A lysine sat at one edge of the binding site on the DUF6673 domain-containing protein from Ruminococcus gnavus, on a loop leading into a short strand. Helices formed most of the remaining site, against which variants of a 92-residue minibinder were compared. All structures and effects on binding were computed, and are presumably reasonable estimates rather than measurements.

Target sequence: MKEKESEPMSRWKFNNFETDIDFTDADFMEKFEDCYEKMVAKSKKVPKVGKVSEITRAQCKVFNDFYDRLFGDGTSEKMFLGKNSMDMRVKAANSLFDLRNSEQSRYNSMVNKYTPNRKARRGANKNR

Starting binder sequence: SDEAKARRLLAAFEAEAERLADEFGGLRAQVREFLSDDPARPDSVTLVAALQNPGGKLLLFSGDMDANRPEQVEDVVAQARRALERFRRENR

This is the structural model for those sequences.
Amino acid sequence: MKEKESEPMSRWKFNNFETDIDFTDADFMEKFEDCYEKMVAKSKKVPKVGKVSEITRAQCKVFNDFYDRLFGDGTSEKMFLGKNSMDMRVKAANSLFDLRNSEQSRYNSMVNKYTPNRKARRGANKNR
Amino acid sequence: SDEAKARRLLAAFEAEAERLADEFGGLRAQVREFLSDDPARPDSVTLVAALQNPGGKLLLFSGDMDANRPEQVEDVVAQARRALERFRRENR
């Protein structure tokens, strides 16, 4: 198992898509938040009541647009293989947020080494 | 009307989903209602909740009920609670 402390970026993969991500980079953090806010706004436009196939296809498109905006055109095609599976979208989102949370925890642990109260910091990090 | 019944059912489920979201640590919740496209079960609906924890992790829950038996919302909410208990354990 490689030690993450020596690598500035993390490799993220989902199906036929892979990329390097630096979740500690301020410009990427800003882009991620902007893309996420746009996804939330688009999701609000999906009908609350309707046919399952139509709502599912619309929700899948909202996620497709998020990944394509975040990582570039064609990303969602590589990730989702032309399928309109919400299960795949949930798994992909959770995989990405798992990596984000792991890298944020590593970043917080690094900052915690330079704070006056490391005991309190370690306890807080374990609860995430 | 059938539309008014559907909206009332969705509103009831949304209220319960918001209570669950608060109980489980301030989750964000969005709810939807899927109407049946099966002509043999025209009154069947699926209540859907997308629940997201502060770390961004997502649970997509769904449960079926009969739109003419609005008391069944309580059964769907109980199923959602069990799903949230598992989700919280897996994401601690």

In the starting design, the binder's first strand paired with the target backbone at that lysine, K48, and at G50, while its second and third strands met the target's helices. Each mutant was made from the running best, initially this design, and all substitutions were in the binder.

## Mutant 1

E33A and F34I, in the first strand, were together predicted to bind better. Alanine kept the glutamate's backbone hydrogen bonds with target K48 and G50, which require no particular side chain. Isoleucine retained the phenylalanine's contact with target V52 but lost that with I55. The contacts did not explain the gain. Both substitutions were carried forward.

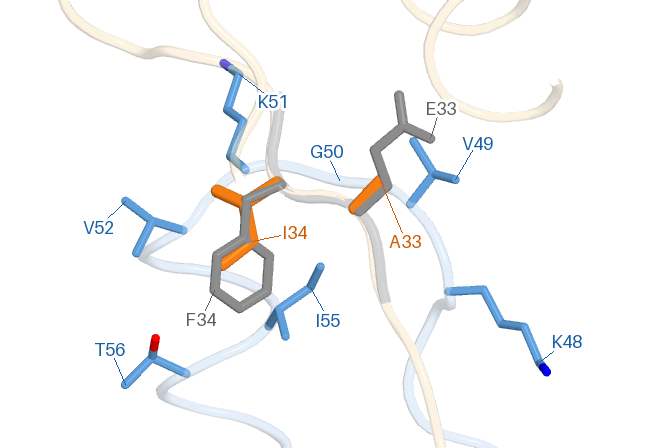
E33A and F34I beside target K48, G50, V52 and I55, with old side chains gray, new ones orange and target residues blue. Dashes in these pictures mark polar contacts in a single prediction; the description keeps to bonds found in a majority of the models.

## Mutant 2

The calculation favored A50L, in the second strand. Alanine had made no lasting contact, whereas leucine reached target F63, as binder L58 now also did. Covering this aromatic ring with nonpolar side chains probably accounted for the gain, and A50L joined the running best.

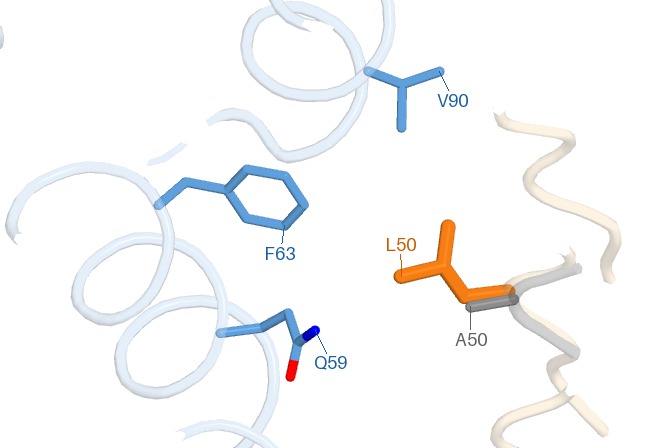
A50L with target Q59, F63 and V90.

## Mutant 3

K57E, in the third strand, was predicted to bind far worse and was dropped. Lysine had rested against target N94 and D98, forming a salt bridge with the latter. Glutamate put a negative charge beside that same aspartate, presumably turning attraction into repulsion.

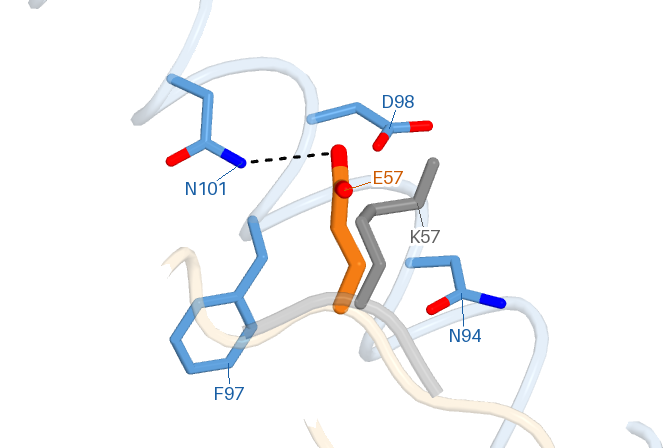
K57E with target N94, F97, D98 and N101.

## Mutant 4

E14D, L50K and L60F together underperformed badly in silico and were discarded. In the first helix, the shorter aspartate lost the salt bridge to target K48. Lysine at position 50 exchanged nonpolar contact with target F63 for a hydrogen bond to S43. In the third strand, phenylalanine touched target Q59 and M86 as well as V90. Either lost interaction could have been costly, but the effects were not separated.

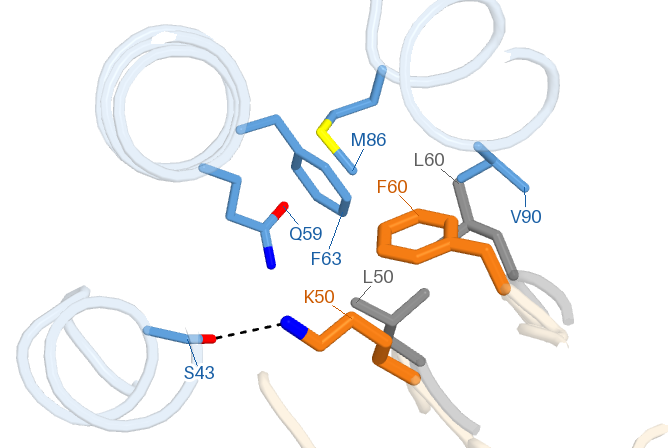
L50K and L60F with target S43, Q59, F63, M86 and V90.

## Mutant 5

The first-strand substitution L35P was disfavored by the calculation and not kept. Proline still lay against target V49, but the backbone hydrogen bonds from binder positions 33 and 35 to target G50 disappeared. Lacking an amide hydrogen, proline probably disrupted the pairing between the strands.

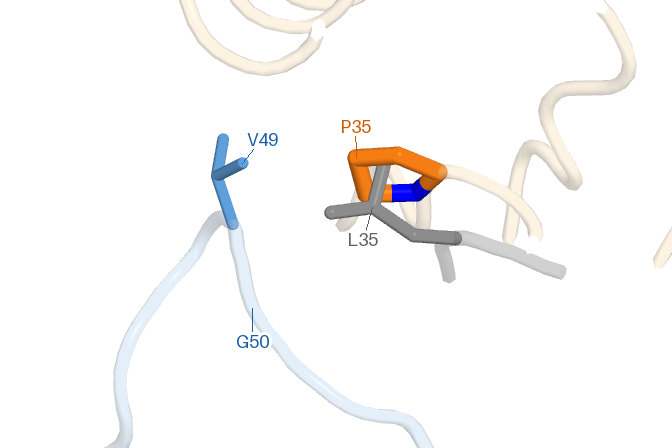
L35P beside target V49 and G50.

## Mutant 6

A33L left predicted binding about the same, so alanine stayed. Leucine made the same backbone hydrogen bonds with target K48 and G50 and added no contact, suggesting that this strand position contributed mainly through its backbone.

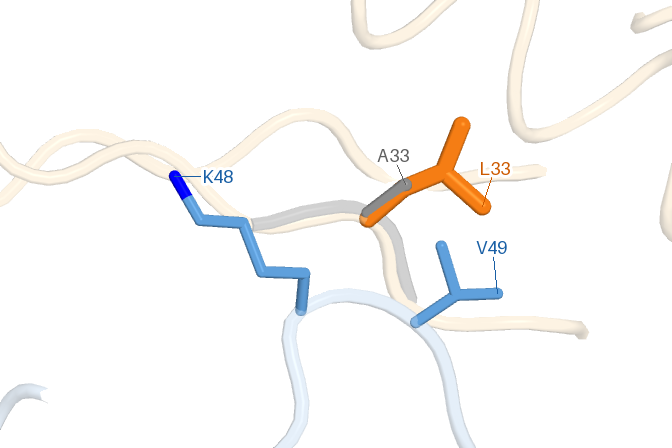
A33L beside target K48 and V49.

## Mutant 7

G56Y with K57R, both in the third strand, was strongly disfavored by the calculation and set aside. Arginine preserved the lysine's contacts, including the salt bridge to target D98. Glycine had only grazed target N94 and F97, whereas tyrosine pressed against Y36, F97 and R100. The added contacts did not explain the loss. The ring may have crowded a close approach to the helices, although neither substitution was tested alone.

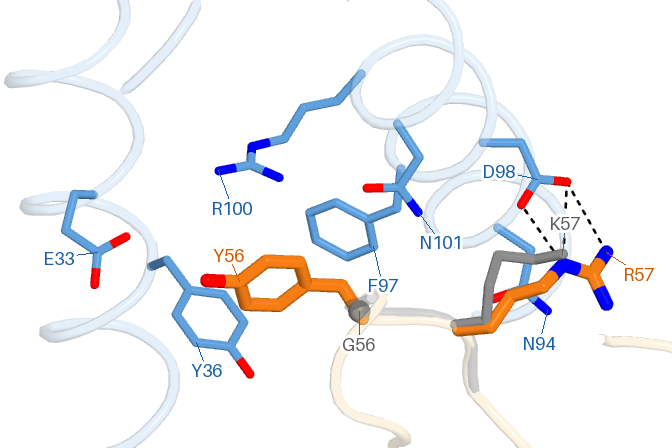
G56Y and K57R with target Y36, N94, F97, D98 and R100.

## Mutant 8

A17V, A29F and I34L together outperformed the running best in silico, and all were carried forward. Positions 17, in the first helix, and 29, in the first strand, had no persistent target contact before or after. Leucine at 34 kept contact with target V52 and added I55.

Nearby, binder L35 gained a backbone hydrogen bond with target V52, and binder D37 bonded to the backbone and side chain of target S53. Binder L35 and L58 lost contact with target V49 and V90, respectively. The longer run of hydrogen bonds plausibly helped, but no single substitution could be credited.

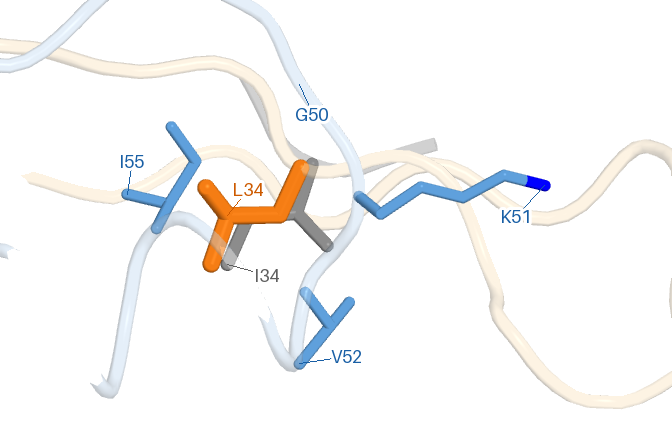
I34L with target G50, K51, V52 and I55.

## Mutant 9

The loop substitutions G26Y and G55T made little difference to the calculation and were not retained. Position 26 still had no stable target contact. Threonine kept the glycine's backbone hydrogen bond to target N101 and added one to R100, while binder R28 formed a salt bridge with target E37. Such polar contacts may gain little when they compete with water.

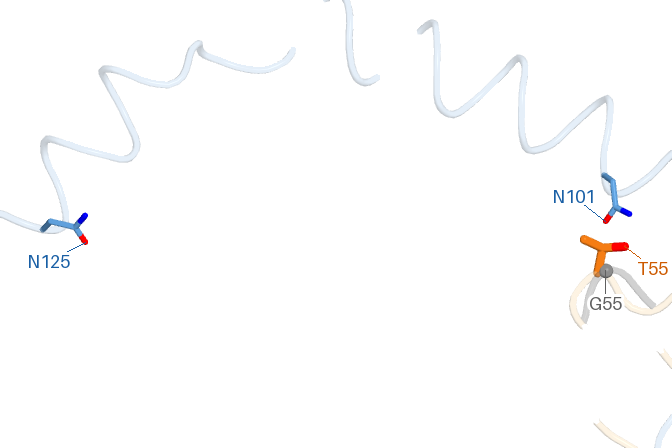
G55T with target N101 and N125.

## Mutant 10

With L35V and L58M, the binder was predicted to bind about as well, and the running best stood. Valine no longer nestled against target G50 but preserved the backbone bonds with G50 and V52. In the third strand, methionine kept the contact with target F63 and the backbone bond to N94, trading F97 for A93. Both positions appeared to tolerate a similar nonpolar residue.

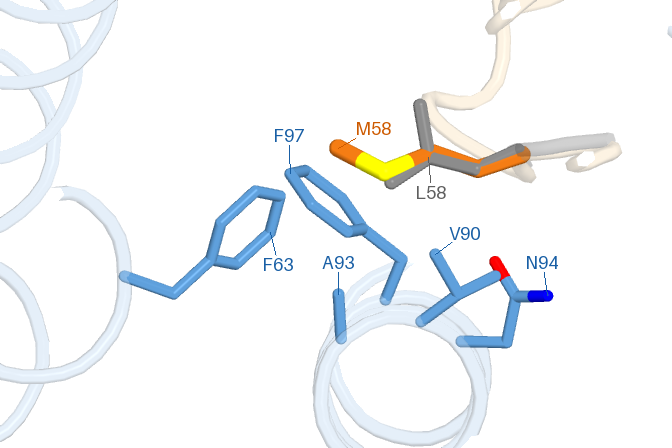
L58M with target F63, A93, N94 and F97.

## Mutant 11

The combination of A33Q, D37F and L60F was predicted to bind far worse and was dropped. The binder shifted on the target. Position 33 lost its backbone pairing, and loop position 37 exchanged its bonds to target S53 for backbone bonds with G50 and K51. Position 60 kept target M86 but lost V90, and binder Q30 and R32 released target S43 and V46, respectively. The disruption was too widespread to assign to one substitution.

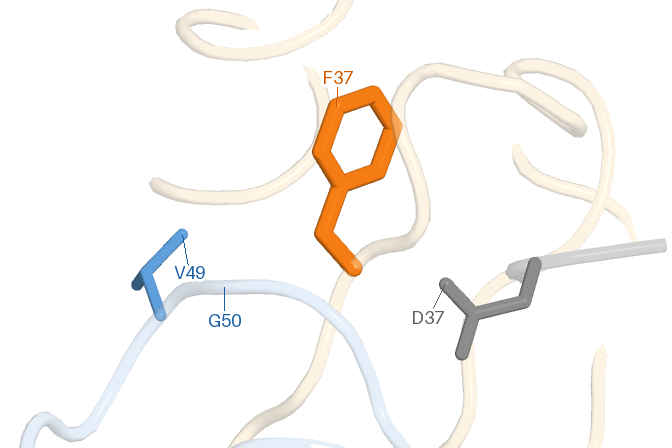
D37F near target V49 and G50, with the old binder superimposed on the new pose.

## Mutant 12

D37F alone underperformed by a wide margin in silico, so aspartate remained. Phenylalanine leaned on target K51, but its ring could not replace the carboxylate's hydrogen bonds to S53. Binder L60 also lost contact with target M86. The aspartate therefore seemed to anchor the end of the paired strand, and its removal may have sufficed to explain mutant 11.

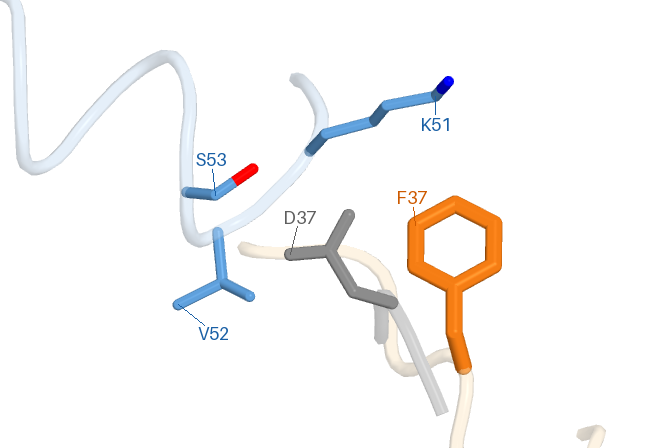
D37F with target K51, V52 and S53.

## Mutant 13

The calculation strongly disfavored L27D, R32E and Q52V together, and none was kept. In the first strand, arginine had donated hydrogen bonds to the backbone of target S43, V46 and P47. Glutamate cannot do so, and in a shifted pose it touched target K48 and I55 and bonded to Q59. In the second strand, valine lost the glutamine's hydrogen bond to target Y36. The loop aspartate only brushed target K44, and binder Q30 lost its bond to target S43. The combined loss of polar contacts probably mattered.

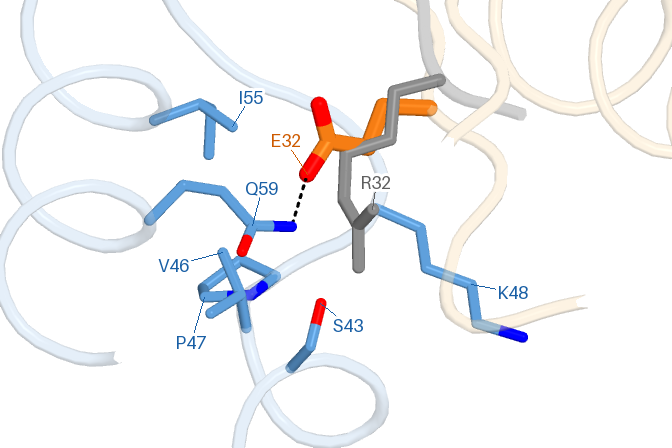
R32E with target S43, V46, P47, K48, I55 and Q59.

## Mutant 14

Predicted binding was far worse with R7Y, A33W and D37Q, which were discarded. Tyrosine in the first helix touched target V49, as arginine had. Tryptophan lay against target I55 without the alanine's backbone bonds to K48 and G50, and glutamine touched target V52 instead of bonding to S53. The binder moved, and its R32 lost hold of target P47 and K48. As in mutant 11, both the strand pairing and its apparent anchor were disturbed.

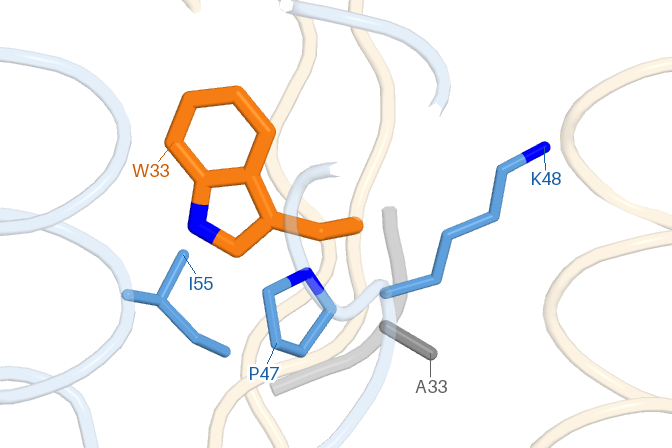
A33W near target P47, K48 and I55, with the old binder superimposed on the new pose.

## Mutant 15

Q30D, P54K and V77I performed on a par with the running best in silico and were not adopted. In the first strand, aspartate replaced a hydrogen bond to target S43 with a salt bridge to K48. Binder E14 lost its own bridge to that lysine, and the like charge of binder R32 now lay near it, so the effects may have cancelled. Loop position 54 lost a marginal contact with target R128, and position 77, in the second helix, stayed out of the interface.

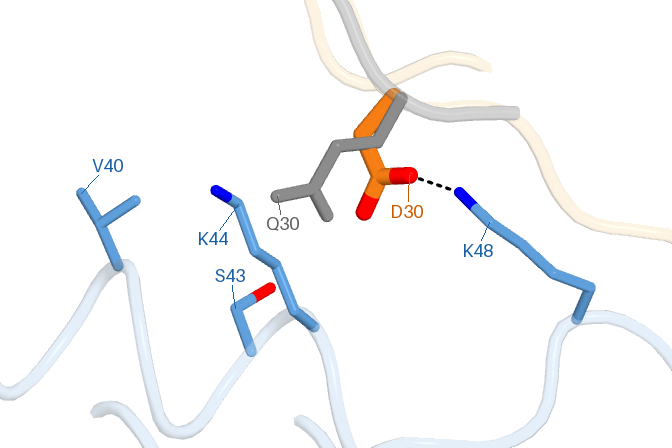
Q30D with target V40, S43, K44 and K48.

## Mutant 16

R32Y, L35P and L58F were jointly predicted to bind worse and were set aside. Tyrosine rested on target P47, K48 and I55 without the arginine's hydrogen bonds. Proline again removed backbone bonds, from position 35 to target G50 and V52 and from position 33 to G50. Phenylalanine kept target F63 and N94 and exchanged F97 for M39, V90 and A93. Given mutant 5, proline was a likely contributor.

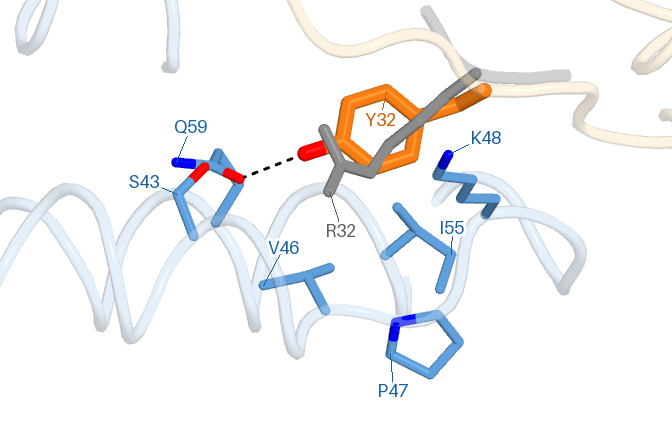
R32Y with target S43, V46, P47, K48 and I55.

## Mutant 17

The calculation was indifferent to G25D, and glycine was retained. Neither residue engaged the target steadily from this loop. A new hydrogen bond between binder R28 and target Y36 brought no evident benefit.

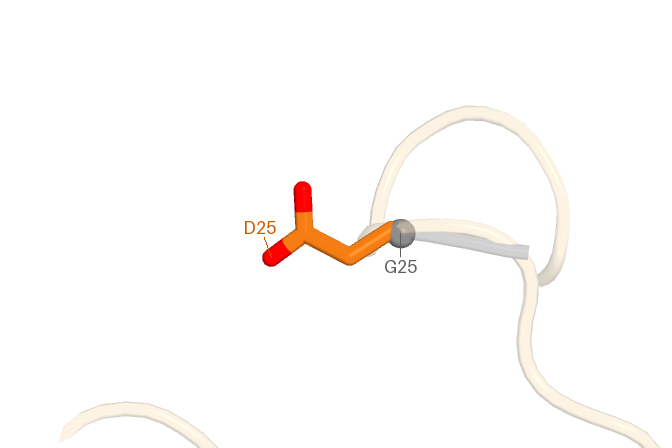
G25D, with no target residue near enough to be drawn.

## Mutant 18

R32F with L58M was predicted to bind about as well as the running best and did not replace it. Phenylalanine lost the arginine's hydrogen bonds but extended its packing from target V46 and K48 to P47, I55 and Q59, while binder Q30 bonded to the backbone of target S43. Methionine behaved as in mutant 10. Broader packing at position 32 may have compensated for the missing bonds.

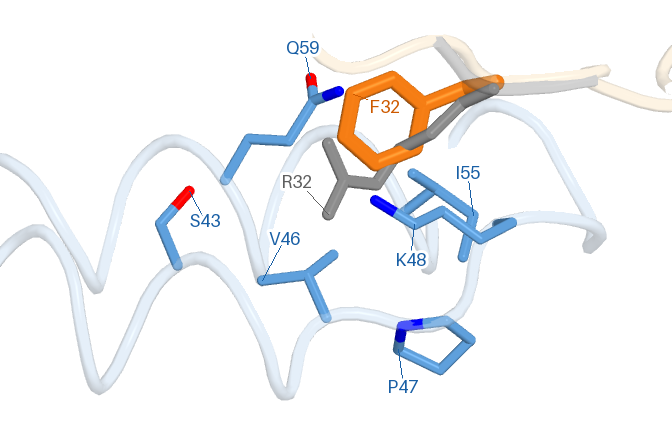
R32F with target V46, P47, K48, I55 and Q59.

## The best design and the target's preferences

Mutant 8 was the best overall and was predicted to bind far better than the starting design. It carried A17V, A29F, E33A, F34L and A50L.

Final binder sequence: SDEAKARRLLAAFEAEVERLADEFGGLRFQVRALLSDDPARPDSVTLVALLQNPGGKLLLFSGDMDANRPEQVEDVVAQARRALERFRRENR

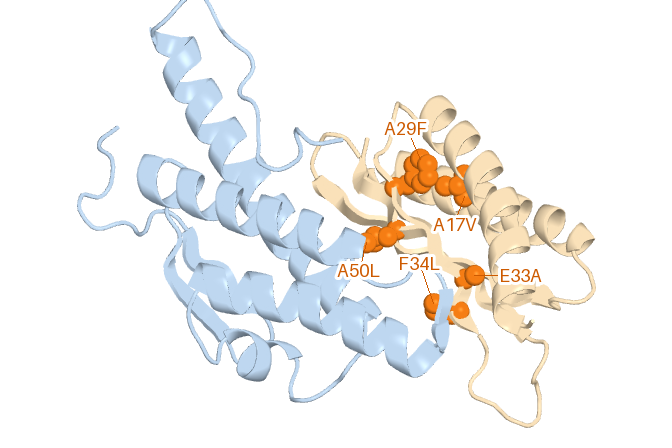
The final complex, with the target pale blue, the binder pale orange and side chains that differ from the start as orange spheres.

The predictions favored a binder strand paired through positions 33 and 35 with the backbone of target K48, G50 and V52. Alanine or leucine suited position 33, and leucine or valine suited 35. Between them, leucine at 34 covered target V52 and I55. Just beyond the strand, aspartate at 37 bonded to target S53, and every mutant that replaced it was strongly disfavored. Position 32 accommodated either arginine bonding to the target backbone or phenylalanine packing in the same area.

Against the helices, the calculation favored a positive charge at 57 beside target D98 and leucine or methionine at 58 against target F63. It also favored leucine at 50, although that residue's contact with F63 did not persist in the final model. Binder E14, Q52 and L60 met target K48, Y36 and the M86 and V90 patch, respectively, but were never varied alone.

The predictions argued most directly against proline at 35, phenylalanine at 37 and glutamate at 57. Glutamate at 32, tryptophan at 33, lysine at 50, tyrosine at 56 and phenylalanine at 60 appeared only in disfavored combinations, so the case for avoiding each was less certain.